The starting design was a 76-residue minibinder that lay against a DUF3558 domain-containing protein from Cryobacterium, with two of its strands paired to the target's backbone.

The target sequence was: MVSASCLGLTSCVANDSTTEIRLFLAQKPGPEDVLPSVLKAASTGIDAASGRFVGSNRDVDYFVSKYTDPQRGTPGFCLMVVKLPDGPSNSSCGSADGMWTSGSGTGGARVIESNDDVPEGWTRLSDFLIVNPDATP

The starting binder was: QVELDEDIKSIEPKKEGNKLIVTVELKDGDVVHSQKSLKSDGKMAPGSRFQFRVKLSKDKTATYYVDSDFKIHKLN

Every structure and binding outcome here was computed, not measured.

Binder strand 3, from Asp30 to Ser37, ran alongside target residues Asp97 to Ser104. Binder strand 4, including Phe50 to Lys55, followed target Ser89 to Cys93, and the binder's Arg49 formed a salt bridge with target Asp69.

The first step combined p.Gln35Met, p.Phe50Tyr and p.Thr63Ser, and predicted binding suffered. The original residues had rested against target Trp100, the Ser92–Cys93 stretch and Thr44, respectively. The variant could not be placed reliably, so the cause remained unclear, and the starting design stayed the current lead.

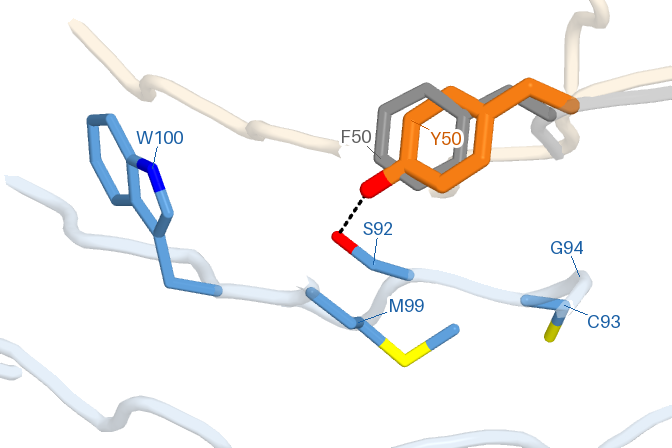
The p.Phe50Tyr site near target Ser92, Cys93 and Met99, with the old side chain gray, the new one orange and target residues blue. The close-ups each come from a single predicted structure, whose polar contacts are dashed; the description keeps to bonds found in a majority of the models.

For p.Ser37Tyr, the computed binding outlook was strongly positive. Like serine, tyrosine made a backbone hydrogen bond to target Asp97 and packed against it, but it also reached target Gly98. The broad ring probably covered more of this loop, where glycine leaves the backbone accessible. This variant became the current lead.

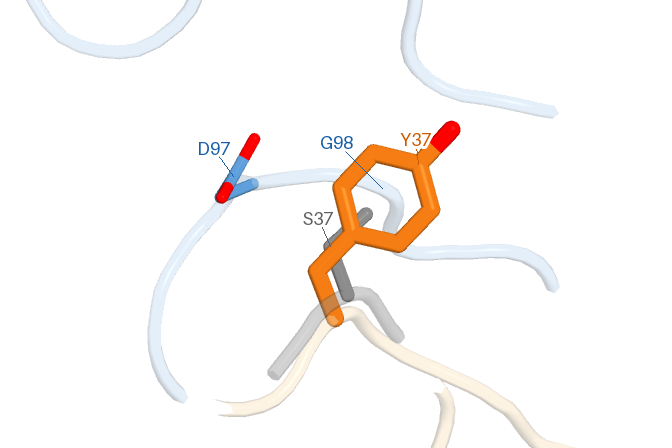
The p.Ser37Tyr substitution beside target Asp97 and Gly98.

With p.Val31Leu, p.Gln51Arg and p.Phe52Tyr, the binder was predicted to associate far less readily than the current lead. Val31 had paired with target Ser104, Gln51 had hydrogen-bonded to target Thr44, and Phe52 had made only glancing contact. No dependable arrangement emerged to show which substitution mattered.

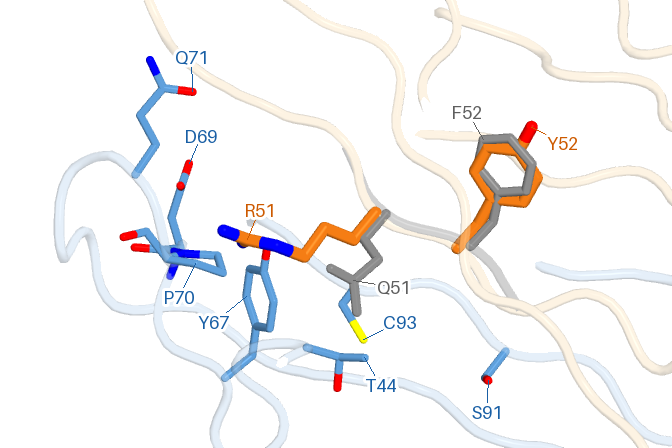
The p.Gln51Arg and p.Phe52Tyr substitutions, laid onto the earlier pose, near target Thr44, Tyr67 and Cys93.

On the matter of p.Asn76Ser, modelled binding was essentially unaffected. The binder's terminal asparagine had hydrogen-bonded to the backbone of target Ala42, whereas serine merely brushed target Thr44. That bond seemed dispensable, though the current lead kept Asn76.

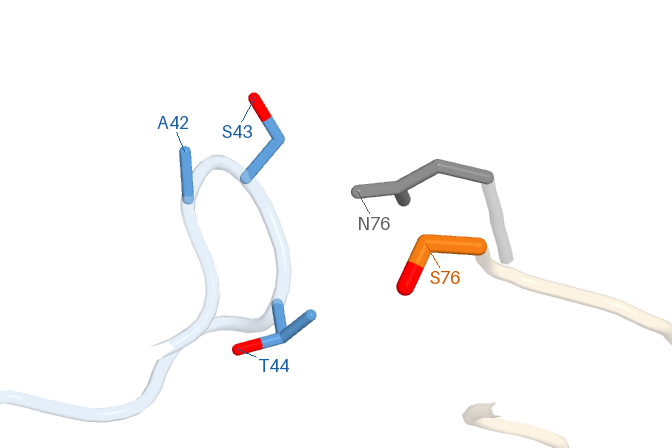
The p.Asn76Ser substitution beside target Ala42, Ser43 and Thr44.

The predicted outlook for p.Gln51Met was strongly negative. Methionine kept the backbone pairing with target Cys93 and packed against target Thr44, Ile46 and Tyr67, but lost glutamine's hydrogen bond to the Thr44 backbone. Extra hydrophobic contact apparently could not replace a well-placed amide.

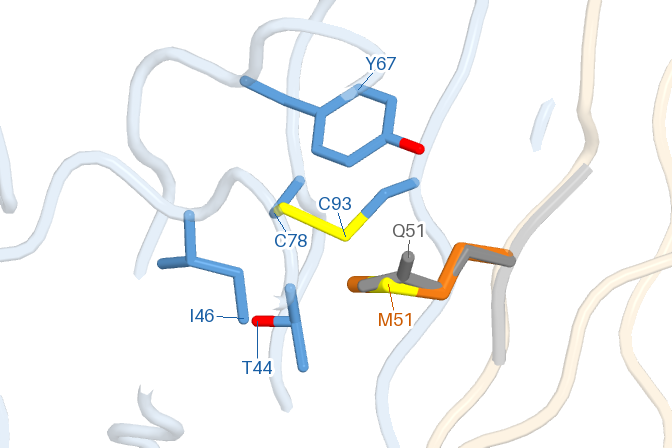
The p.Gln51Met substitution among target Thr44, Ile46, Tyr67 and Cys93.

A variant carrying p.Val31Pro, p.Val32Leu and p.Leu75Asp was expected to associate far less readily. The replaced residues had contacted target Ser104, Asn90 and Thr44, respectively, and the new complex could not be modelled with confidence. Proline lacks the backbone hydrogen used in strand pairing, and aspartate put charge at a packing contact, so either might have contributed.

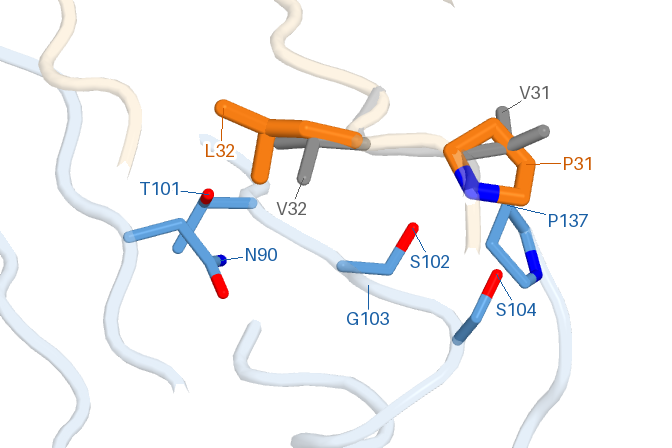
The p.Val31Pro and p.Val32Leu substitutions, laid onto the earlier pose, near target Asn90, Ser104 and Pro137.

As for p.His33Val, p.Gln51Tyr and p.Arg53His, predicted binding suffered badly. All three kept their backbone pairing. However, Tyr51 hydrogen-bonded to target Asp69 instead of Thr44, and His53 traded arginine's bonds to the backbone of target Val38 and Lys40 for one to target Ser91. Losing those links around the target's helix may have outweighed the replacements.

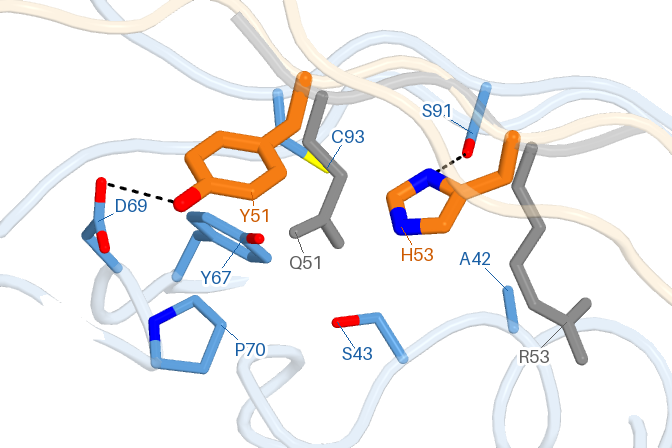
The p.Arg53His and p.Gln51Tyr substitutions near target Ala42, Tyr67, Asp69 and Ser91.

For p.Lys36Gln, p.Tyr37Arg and p.Phe52Asn, the modelled outlook was negative. Gln36 still bonded to target Ser95, now through that residue's backbone. Arg37 added a salt bridge with target Asp97, and Asn52 gained a hydrogen bond to target Ser92. These favorable-looking contacts did not explain the decline.

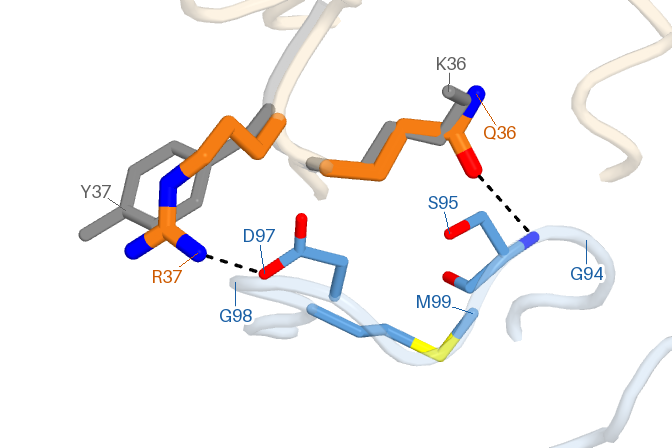
The p.Lys36Gln and p.Tyr37Arg substitutions beside target Ser95, Asp97 and Gly98.

The p.Phe50Leu variant was predicted to associate far less readily than the current lead. Phenylalanine had lain against target Ser92 and Cys93, which leucine scarcely reached. Hydrophobicity alone seemed insufficient, perhaps because a flat ring covers this strand surface better than a shorter, branched chain.

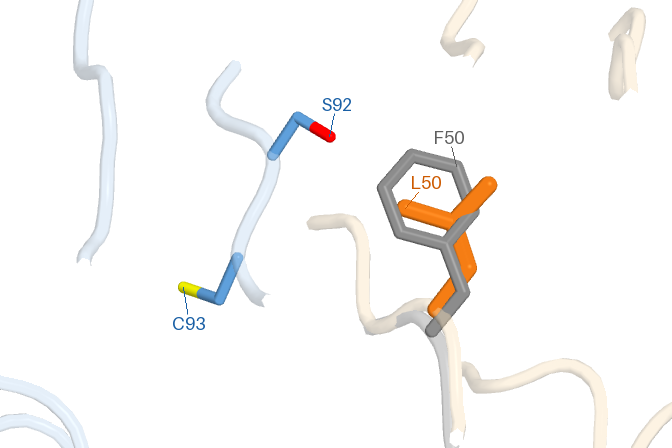
The p.Phe50Leu substitution beside target Ser92 and Cys93.

When p.Lys19Arg, p.Tyr37Ser and p.Arg53Phe came together, predicted binding improved. On binder strand 2, Arg19 reached the backbone of target Gly98, where lysine had made no lasting contact, while Ser37 gave up tyrosine's packing there. Phe53 kept the backbone pairing with target Ser91 and exchanged arginine's hydrogen bonds for packing against target Leu39, Ala42 and Ser89 to Ser91. Filling this partly hydrophobic space between helix and strand plausibly helped, although no variant isolated it. All three substitutions passed into the current lead.

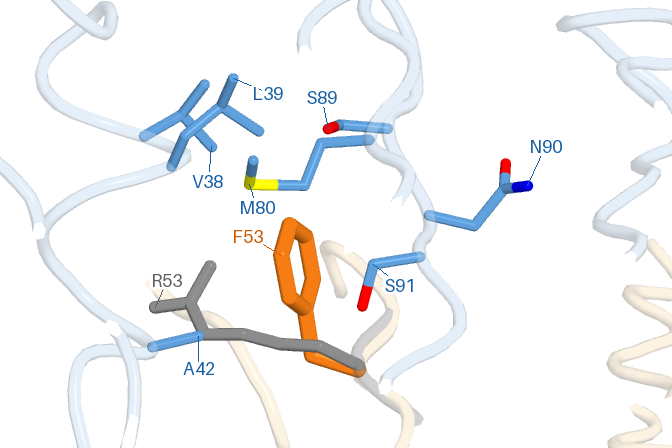
The p.Arg53Phe substitution among target Leu39, Ala42, Ser89, Asn90 and Ser91.

The computed outlook for p.Pro46Leu, p.Phe53Met and p.Lys55Ile was strongly negative. Pro46 had only grazed target Arg72, but Phe53 had packed extensively, and Lys55 had hydrogen-bonded to the backbone of target Asp86 and Gly87. Removing the ring and the amine could have been costly, but there was no trustworthy pose to inspect.

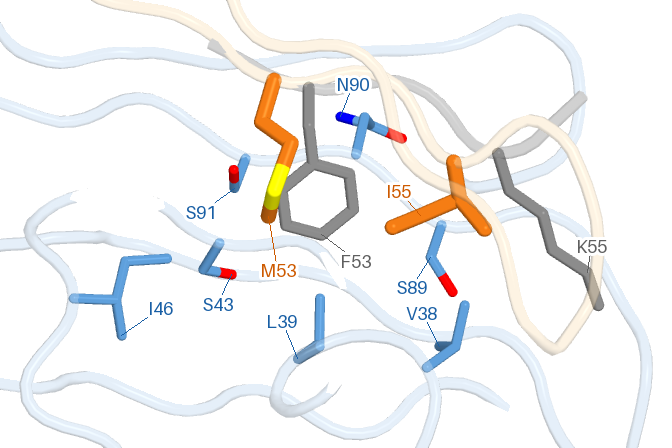
The p.Phe53Met and p.Lys55Ile substitutions near target Val38, Leu39 and Ser89.

With p.Phe50Val, p.Gln51Val and p.Lys55Met, the binder was expected to associate far less readily. Val50 hardly met target Ser92 and Cys93, Val51 lost hydrogen bonds to target Thr44 and Tyr67, and Met55 kept its packing but lost the bonds to target Asp86 and Gly87. Strand 4 stayed paired, suggesting that backbone pairing alone was not enough.

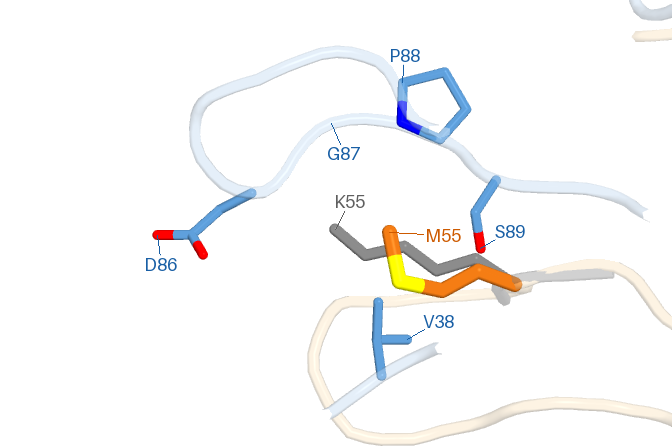
The p.Lys55Met substitution near target Val38, Asp86, Gly87 and Pro88.

On the matter of p.Arg19Leu, p.Phe50Met and p.Phe52Trp, modelled binding suffered greatly. Leu19 lost the bond to target Gly98, Met50 made no consistent contact, and Trp52, despite its size, only skimmed target Ser92. The result fitted a need for Phe50 without isolating it.

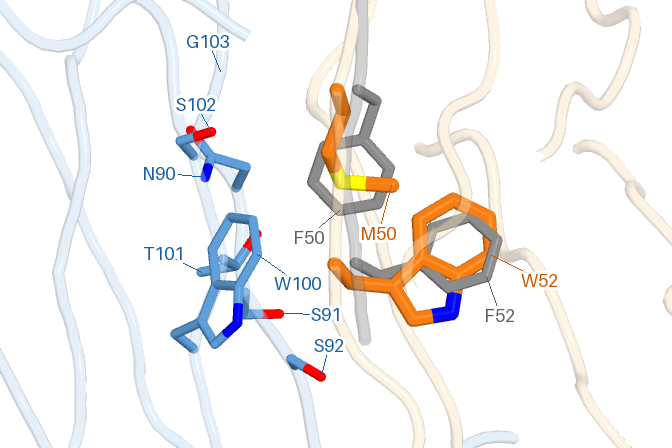
The p.Phe50Met and p.Phe52Trp substitutions near target Ser92 and Trp100, with the old binder laid onto the new pose.

For p.Ser34Asp, p.Gln35Thr and p.Gln51Phe, the predicted outlook was negative. Asp34 bonded to target Ser92 and Thr101 rather than Ser91 and Ser92, and Thr35 preserved the contacts with target Trp100. Phe51 packed against target Tyr67, Asp69 and Pro70 but lacked glutamine's side-chain hydrogen bonds, again a possible cost.

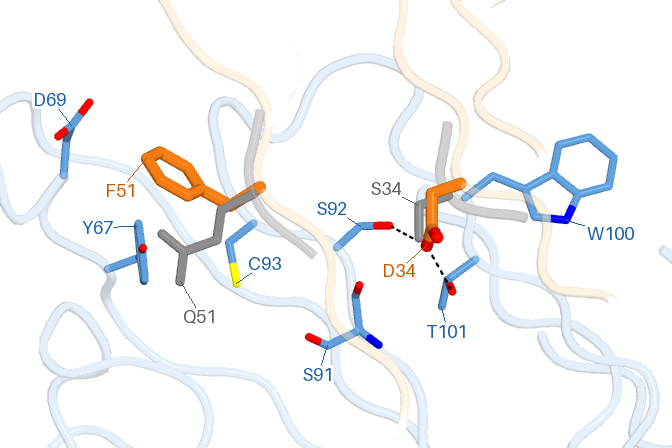
The p.Gln51Phe and p.Ser34Asp substitutions near target Tyr67, Asp69, Ser92 and Thr101.

The p.Val54Phe variant was predicted to associate about as readily as the current lead and was not carried forward. The ring settled against target Asn90, which valine had only brushed, but the binder's Phe53 and Lys55 each lost some earlier packing. Gains and losses may have cancelled.

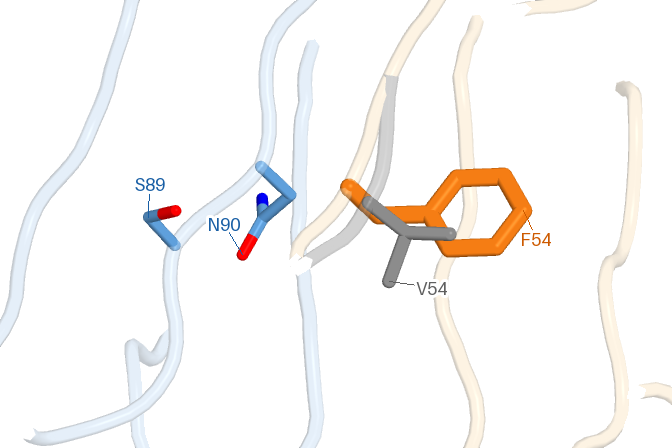
The p.Val54Phe substitution beside target Ser89 and Asn90.

As for p.Val32Asn, computed binding suffered severely. Asparagine retained valine's contact with target Asn90 and added target Gly103, so the contacts offered no explanation. Possibly valine's hydrophobicity and preference for strands had helped hold strand 3 in shape.

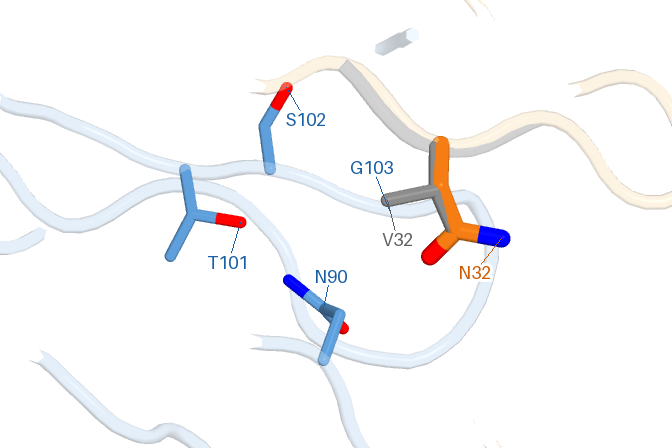
The p.Val32Asn substitution near target Asn90 and Gly103.

For p.Arg19Glu, the modelled outlook was roughly neutral. Glutamate reversed the charge and lost the hydrogen bond to target Gly98, suggesting that this bond contributed little. The current lead kept Arg19.

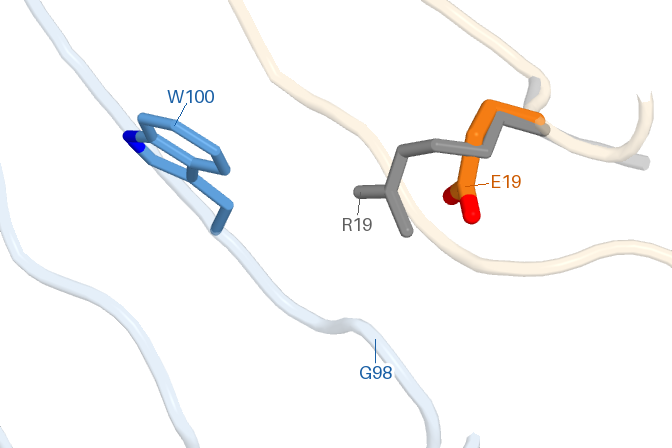
The p.Arg19Glu substitution near target Gly98 and Trp100.

The best design overall therefore came from the step combining p.Lys19Arg, p.Tyr37Ser and p.Arg53Phe. With position 37 back to serine, it differed from the start only at Arg19 and Phe53. Its interface was modelled confidently, and its predicted binding was far better than the starting design's.

Its sequence was: QVELDEDIKSIEPKKEGNRLIVTVELKDGDVVHSQKSLKSDGKMAPGSRFQFFVKLSKDKTATYYVDSDFKIHKLN

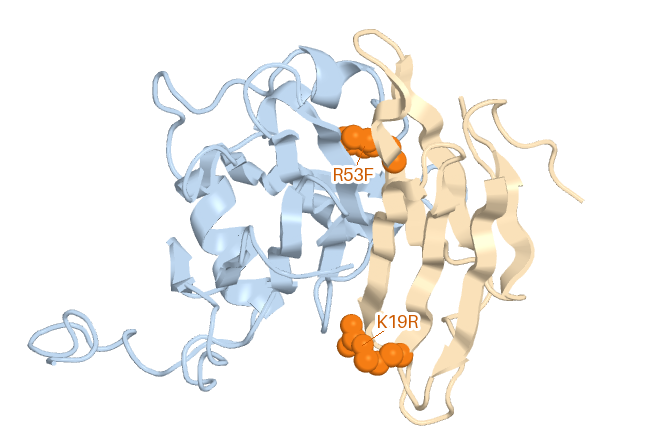
The whole final complex, with the target pale blue, the binder pale orange and the side chains that differ from the start as orange spheres.

Taken together, the predictions favored a binder with two strands paired to the target's backbone and particular side chains along them. On strand 4, these were phenylalanine at 50 over target Ser92 and Cys93, and glutamine at 51 bonding to target Thr44 and Tyr67. Combined substitutions also pointed, less directly, to phenylalanine at 53 against target Leu39 and Ala42, and lysine at 55 reaching the backbone of target Asp86 and Gly87. On strand 3, valine was favored at 32, and tyrosine beat serine at 37 when compared alone, although it was never tried alongside Phe53.

Binder positions 19, 54 and 76 tolerated the single substitutions tried. The predictions disfavored aliphatic replacements at 50, asparagine at 32, and giving up the hydrogen-bonding amide of Gln51 in return for more hydrophobic packing.